Designing a minibinder against a bacterial pyrophosphokinase

The target is 2-amino-4-hydroxy-6-hydroxymethyldihydropteridine pyrophosphokinase, an enzyme of folate synthesis, here from Gammaproteobacteria. The site is a patch of beta strands and the loops around them, with a little helix at its margin.

Target sequence: MTLSFSENTAVPSLVYLGLGSNLAEPVGQIKSACRAISALPDIQTIACSSLYRSLPMGPQDQPDYINAVMCVSTCLSPQALLRHLQTIEQAHGRERKGERWGARTLDVDILLYGEQLIDSPDLTVPHSGIAERSFVLLPLAEIAPQLVIPGKGTVTELLAHCPLLGLQRLN

The starting binder has 72 residues and meets the site with two helices: MTEDERRKLDRSYEATARFLRKAQRRFADKLANGELKDPRAVRYEASKVGNLAQVLGLLAQKQREAAEEDAQ

Here is the predicted structure of the unmutated complex.
């Protein structure tokens, strides 16, 4: 039985996703994740930001982080969306025994789900820390400069108070 | 854009347009029935229409961009 788009889904909403990687060719991981997300049947990609690189702070042997954000339109509930994203994360990095590093090759976070406020054991929206993280705010400002983060302010207002140390847009 | 991607975009647009039409009719019906006397309730219903219109506009922009690429 195939559920129809209009009968069993939530109201179409704009959703912002954060993507990050610092292992196993991080640029490729982010691009592959964007393709996997865009291929989901209940998701329509609206925009993808450029990729951004941040230099490691402290230990010099830690690889650079690569970050990006996406805007998608979807009728999936926040919880259904989360499960799809977790499957994509698992497909990108859990084959190894990631025991020692605790490291993940790919992180995909729900930053915002429409204007909703969600505070459940497995999901917090707006994503915690969003208002203080330049590697999230700068890509968001690229694709949605007037976006309001509920309870915090616009992306551009927040970015103005956020240090950008070492953050570089990749071409 | 591939043919499959174009179809998915068009389906997303059509679904969103149906939701917008329903939200507009619900808003109008509630006004006519006197169900929206509280200004907060009016703003809530109006915001739902506005949010759907925003989604639809972004999808339409993607449709136009895809058509421009095909014309190149």
């Amino acid at each position: 039985m195939t559920l129809s788009f209009s009968e069993n889904t939530a109201v179409p909403s704009l959703v912002y996703l954060g993507l990050g990687s610092n292992l196993a060719e991080p640029v490729g991981q982010i691009k592959s994740a964007c393709r996997a997300i865009s291929a989901l049947p209940d998701i329509q990609t609206i925009a993808c930001s450029s990729l951004y690189r941040s230099l490691p702070m402290g230990p010099q042997d830690q690889p650079d982080y690569i970050n990006a954000v996406m805007c998608v339109s979807t009728c999936l509930s926040p919880q259904a969306l989360l499960r799809h994203l977790q499957t994509i994360e698992q497909a990108h990095g859990r084959e190894r025994k990631g025991e020692r590093w605790g490291a993940r090759t790919l992180d995909v976070d729900i930053l915002l789900y429409g204007e909703q406020l969600i505070d459940s054991p497995d999901l917090t929206v707006p994503h915690s820390g969003i208002a203080e993280r330049s590697f999230v705010l700068l890509p968001l400002a690229e694709i949605a400069p007037q976006l309001v983060i509920p309870g915090k302010g616009t992306v551009t207002e927040l970015l103005a108070h956020c240090p950008l140390l070492g953050l570089q847009r990749l071409n | 854009m591939t043919e499959d991607e174009r179809r998915k975009l068009d389906r997303s647009y059509e679904a969103t347009a149906r939701f917008l039409r329903k939200a507009q009719r619900r808003f109008a019906d509630k006004l006519a029935n006197g169900e929206l006397k509280d200004p907060r309730a009016v703003r809530y219903e109006a915001s739902k229409v506005g949010n759907l219109a925003q989604v639809l506009g972004l999808l339409a922009q993607k449709q136009r961009e895809a058509a421009e690429e095909d014309a190149q």

None of these binders has been made or assayed, so all structures and effects on binding are predictions. Each round makes a substitution in the parent sequence, meaning the best design so far, and is judged against that parent.

1. Q: Binder Tyr44, on helix 2, has no lasting contact with the target. What does Tyr44Arg do? A: Predicted affinity is much higher, and Arg44 enters the parent sequence. The arginine has no steady partner either, and binder Leu59 stops packing against target Gln44, so the contacts do not explain the gain.

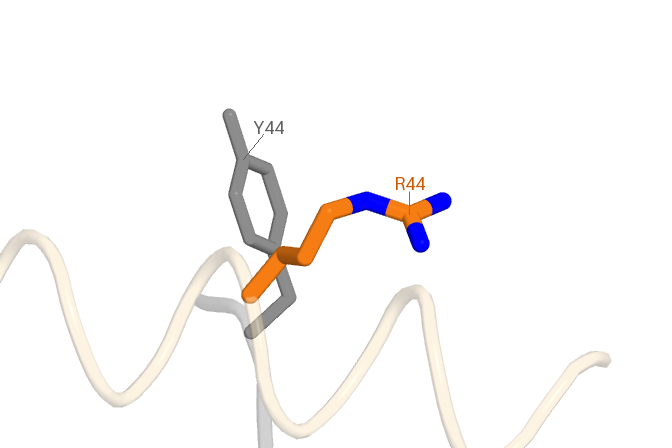
Binder Tyr44Arg, with the old side chain gray and the new one orange; target residues, blue in close-ups, are too distant to appear here. Throughout, dashed lines are the polar contacts of just the one model drawn; the text goes by what most predictions agree on, which may be fewer bonds.

2. Q: On helix 2, binder Leu59 rests against target Ile46, a strand residue. How does Leu59Thr fare? A: It underperforms in silico, and leucine stays. Threonine only grazes Ile46, probably because it is too short and polar to cover this hydrophobic side chain.

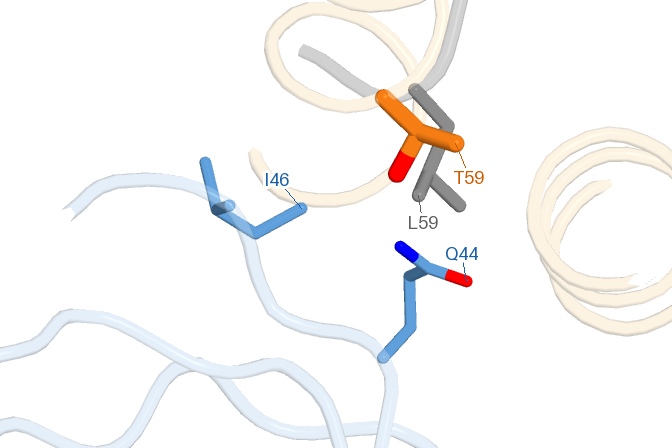
Binder Leu59Thr with target Gln44 and Ile46.

3. Q: Binder Phe19, on helix 1, lies against the target's loop residues Val11 and Pro12. What follows from Phe19Gln? A: The modelled interaction gets much weaker, so Phe19 is kept. Glutamine merely brushes target Asn8, although binder Leu59 regains its contact with target Gln44. The valine and proline likely need a broad nonpolar face, which a flexible amide cannot offer.

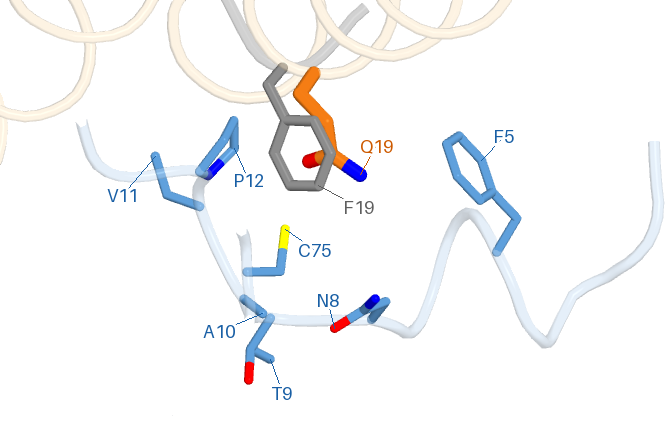
Binder Phe19Gln with target residues including Asn8, Val11 and Pro12.

4. Q: Binder Ser12, on helix 1, touches target Gln44. What is the effect of Ser12His? A: It is predicted to be neutral, and the parent keeps serine. Histidine also touches Gln44. Binder Leu9 loses its backbone hydrogen bond to that residue, while binder Leu59 trades target Ile46 for Gln44. A larger side chain apparently fits here, with adjustments that bring no net gain.

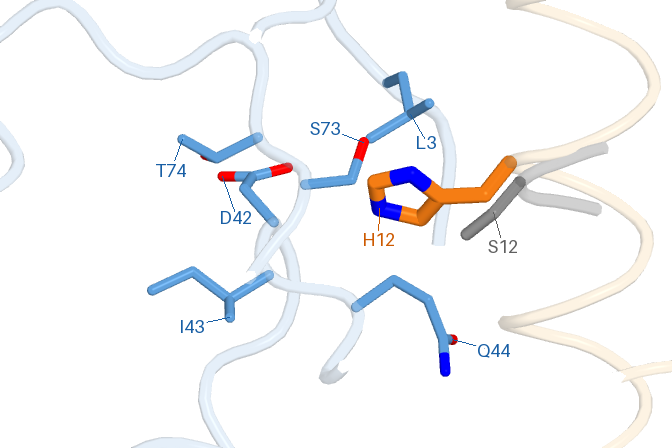
Binder Ser12His with target residues including Asp42, Ile43, Gln44 and Ser73.

5. Q: What about Ser12Thr, at the same binder serine beside target Gln44? A: Predicted affinity is lower, and the substitution is dropped. Threonine keeps the Gln44 contact, so the contacts give no clear cause. Its branch at the beta carbon, next to the backbone, may sit awkwardly in this part of the helix.

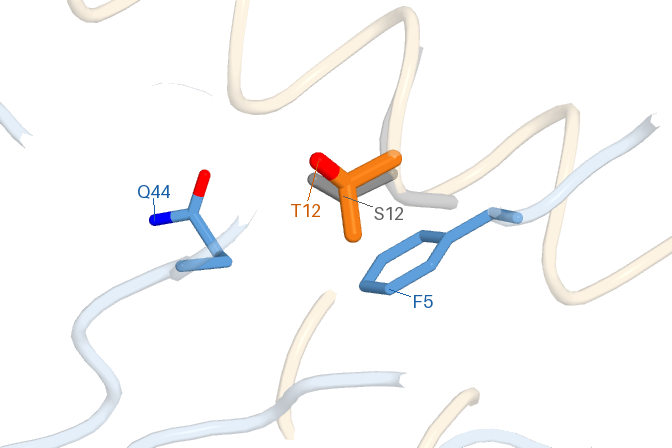
Binder Ser12Thr with target Phe5 and Gln44.

6. Q: From helix 1, binder Lys8 hydrogen bonds to the backbone of target Ser38, Leu40 and Ile43. How does Lys8Val compare? A: It is expected to reduce affinity sharply, and lysine remains. The variant cannot be placed reliably on the target. Valine has neither the reach nor the amino group to engage backbone carbonyls, which suggests that an anchor has been removed.

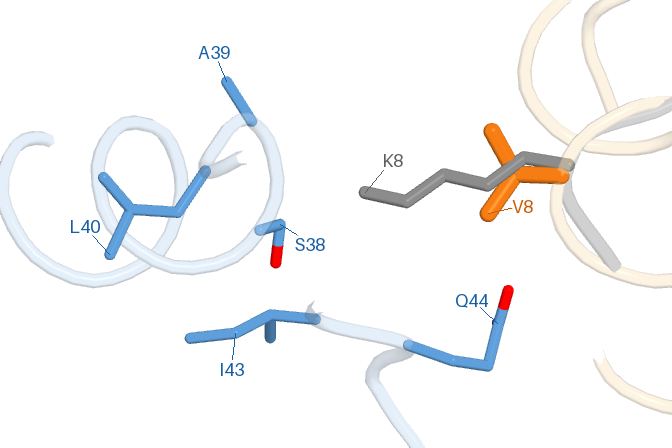
Binder Lys8Val laid onto the parent's pose, with target Ser38, Ala39, Leu40, Ile43 and Gln44.

7. Q: Binder Thr16, on helix 1, makes glancing contact with target Pro12. What happens with Thr16Phe? A: The variant outperforms its parent in silico and becomes the new parent sequence. The ring lies against target Leu14 and Ser73, and the binder shifts on the site. Binder Ala15 now meets target Pro12, and binder Arg44 forms a salt bridge with target Glu157. Binder Lys8 gains packing against target Ile43 but loses its hydrogen bonds to Ser38 and Leu40, while binder Leu52 leaves target Val11. Covering the strand surface with a large nonpolar ring plausibly drives the gain, though the rearrangement may contribute.

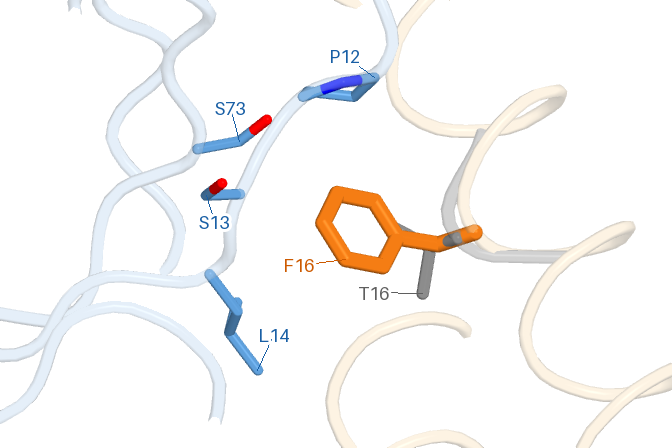
Binder Thr16Phe, the old binder laid onto the new pose, with target Pro12, Ser13, Leu14 and Ser73.

8. Q: Binder Ser47, on helix 2, sits against the target's loop residue Gln146. What does Ser47Arg bring? A: It is predicted to be strongly deleterious and is not kept. No dependable binding arrangement emerges, so new contacts cannot be read. A long, charged side chain may be hard to fit this close to the loop.

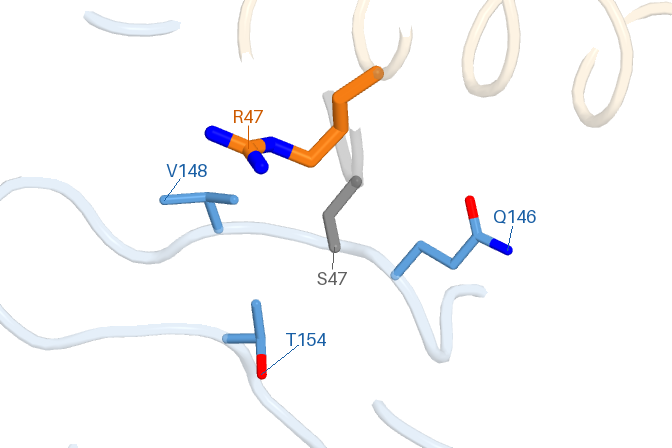
Binder Ser47Arg with target Gln146, Val148 and Thr154.

9. Q: Binder Leu58, on helix 2, contacts target Ile46. Does Leu58Ile alter the prediction? A: Predicted affinity is about the same, and the parent retains leucine. Isoleucine contacts Ile46 as well, so a hydrophobic side chain of this size seems to serve with either branching pattern.

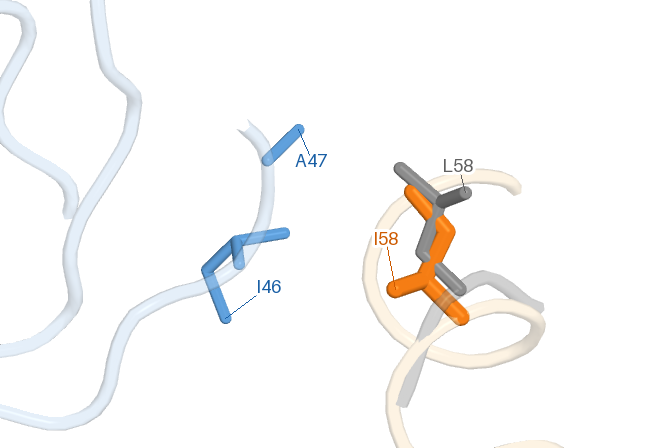
Binder Leu58Ile with target Ile46 and Ala47.

10. Q: Binder Leu9, on helix 1, packs against target Gln44 and makes a backbone hydrogen bond to it. Where does Leu9Gln lead? A: The modelled interaction gets far weaker, and Leu9 stays. The binder moves, leaving the glutamine in marginal contact with target Glu142. Packing is also lost between binder Lys8 and target Ile43, and between binder Ser12 and target Gln44. The leucine side chain probably helps seat this whole stretch of helix.

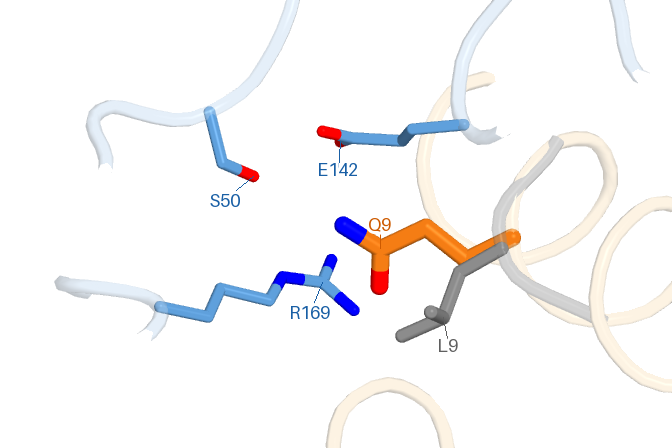
Binder Leu9Gln, the old binder laid onto the new pose, with target Ser50, Glu142 and Arg169.

11. Q: On helix 2, binder Asn51 hydrogen bonds to target Tyr16 and nestles against Gln146 and Leu147. How does Asn51Val perform? A: It underperforms in silico by a wide margin and is discarded. Its position on the target is uncertain. Valine is similar in size, but its side chain cannot hydrogen bond, so losing the link to Tyr16 is a likely cause.

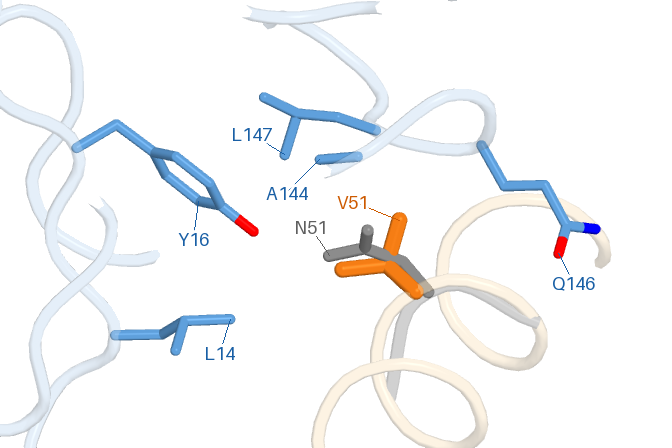
Binder Asn51Val laid onto the parent's pose, with target residues including Tyr16, Gln146 and Leu147.

12. Q: Binder Ser12 still adjoins target Gln44 in the current parent. What comes of Ser12Asp? A: Predicted affinity is far lower, so serine is retained. The variant has no convincing placement on the site. Since the larger histidine is tolerated in the earlier parent, size is an unlikely explanation, and the cost may lie in partly burying a negative charge.

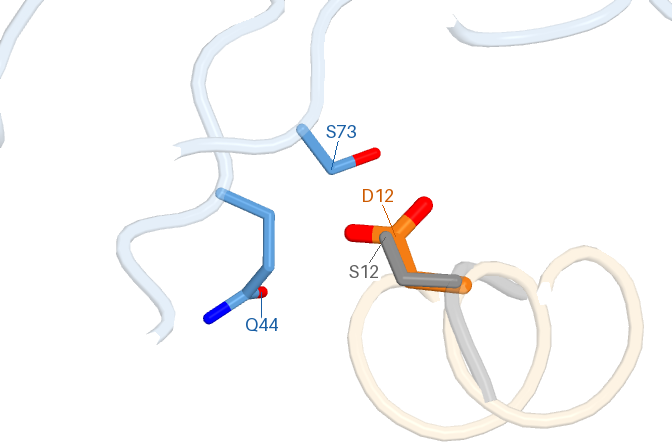
Binder Ser12Asp laid onto the parent's pose, with target Gln44 and Ser73.

13. Q: Ser47Leu replaces the binder serine that touches target Gln146. What is the result? A: The substitution is expected to reduce affinity and is left out. Leucine still meets Gln146, and binder Lys48 gains packing and a salt bridge with target Glu115, but binder Asn51 loses contact with target Leu147. Taken with Ser47Arg, this suggests that bulk here disturbs the fit against the loop, at a cost the new salt bridge does not repay.

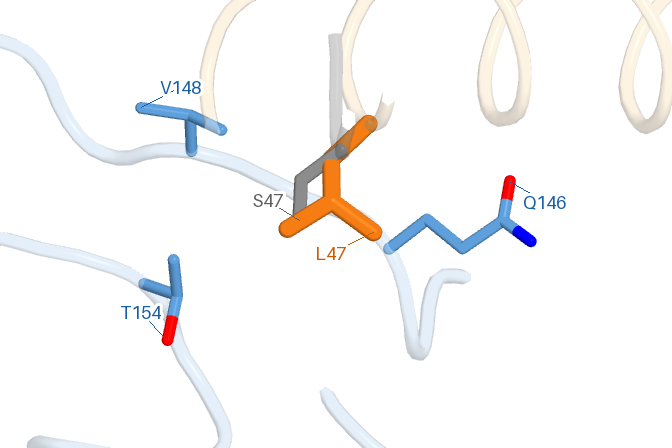
Binder Ser47Leu with target Gln146, Val148 and Thr154.

14. Q: Binder Val55, on helix 2, lies against the target's strand residues Leu14 and Ile46. What does Val55Leu do? A: It is predicted to be highly deleterious, and the parent is unchanged. No trustworthy model of the complex results. Leucine is also hydrophobic, so its extra length is the likelier problem, perhaps holding the helix off the strands.

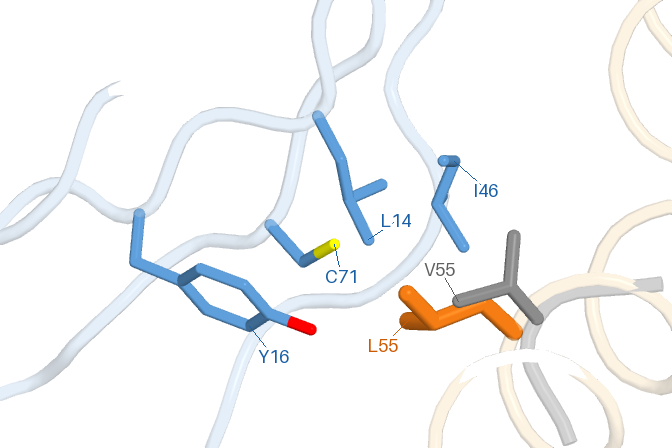
Binder Val55Leu laid onto the parent's pose, with target Leu14, Tyr16, Ile46 and Cys71.

15. Q: Binder Asp29, on helix 1, has no consistent partner on the target. How does the charge reversal Asp29Arg turn out? A: The modelled interaction is essentially unchanged, and aspartate stays. Arginine finds no steady partner either, which suggests that charge at this position matters little.

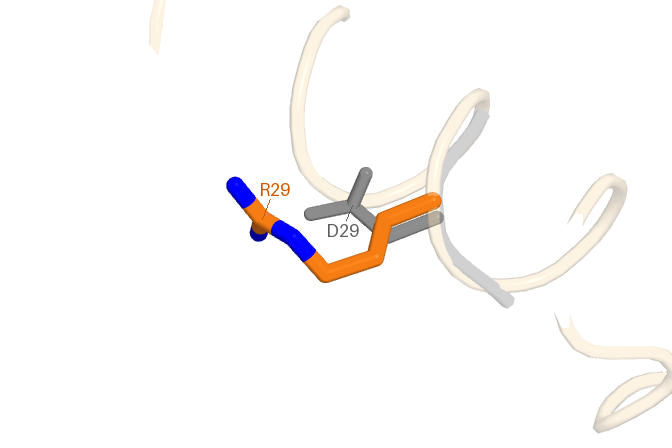
Binder Asp29Arg, with no target residue near enough to draw.

16. Q: Val55Ile adds a carbon to the binder valine facing target Leu14 and Ile46, while keeping its beta branch. How does it compare? A: Predicted affinity is lower, so valine remains. Isoleucine touches the same residues, and the contacts alone do not explain the drop. Together with Val55Leu, it points to a snug space in which a valine-like shape softens the penalty for extra volume.

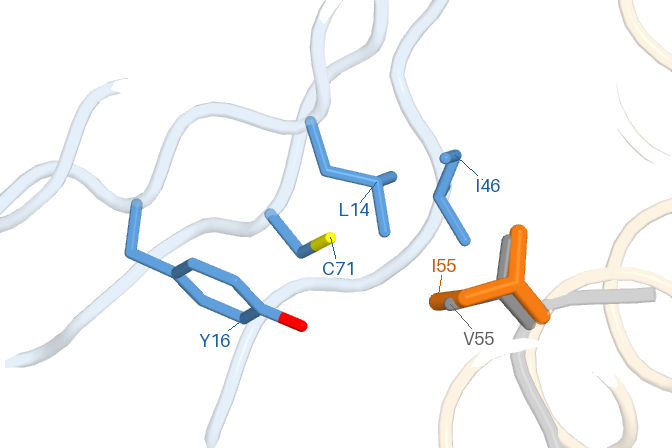
Binder Val55Ile with target Leu14, Tyr16, Ile46 and Cys71.

The best design overall is Thr16Phe+Tyr44Arg, whose predicted affinity is much higher than that of the starting binder.

Final sequence: MTEDERRKLDRSYEAFARFLRKAQRRFADKLANGELKDPRAVRREASKVGNLAQVLGLLAQKQREAAEEDAQ

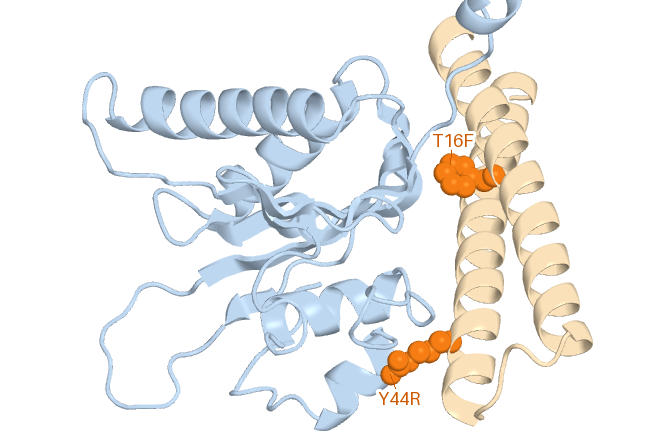
The final complex, with the target pale blue, the binder pale orange and the side chains from Thr16Phe+Tyr44Arg as orange spheres.

Against this target, the predictions favor nonpolar cover for the strands and the adjoining loop. On helix 1, that means aromatic rings: binder Phe16 over target Leu14 and Ser73, and binder Phe19 over target Val11 and Pro12. On helix 2, it means aliphatic side chains of closely matched size. Binder position 55 prefers valine against target Leu14 and Ile46, position 59 prefers leucine to threonine, and position 58 accepts leucine or isoleucine.

Around this patch, the models favor binder Lys8 reaching the backbone of target Ile43, binder Leu9 against target Gln44, and binder Asn51 hydrogen bonding to target Tyr16. Serine suits binder positions 12 and 47, with histidine also tolerated at 12. Arginine is favored over tyrosine at binder position 44. It ends up paired with target Glu157, as does binder Arg43, although its predicted benefit appears before that salt bridge does.

The predictions argue against polar replacements for binder Leu9, Phe19 or Leu59, and against removing the hydrogen bonding groups of Lys8 or Asn51. They also disfavor aspartate or threonine at binder position 12, and added bulk at positions 47 and 55.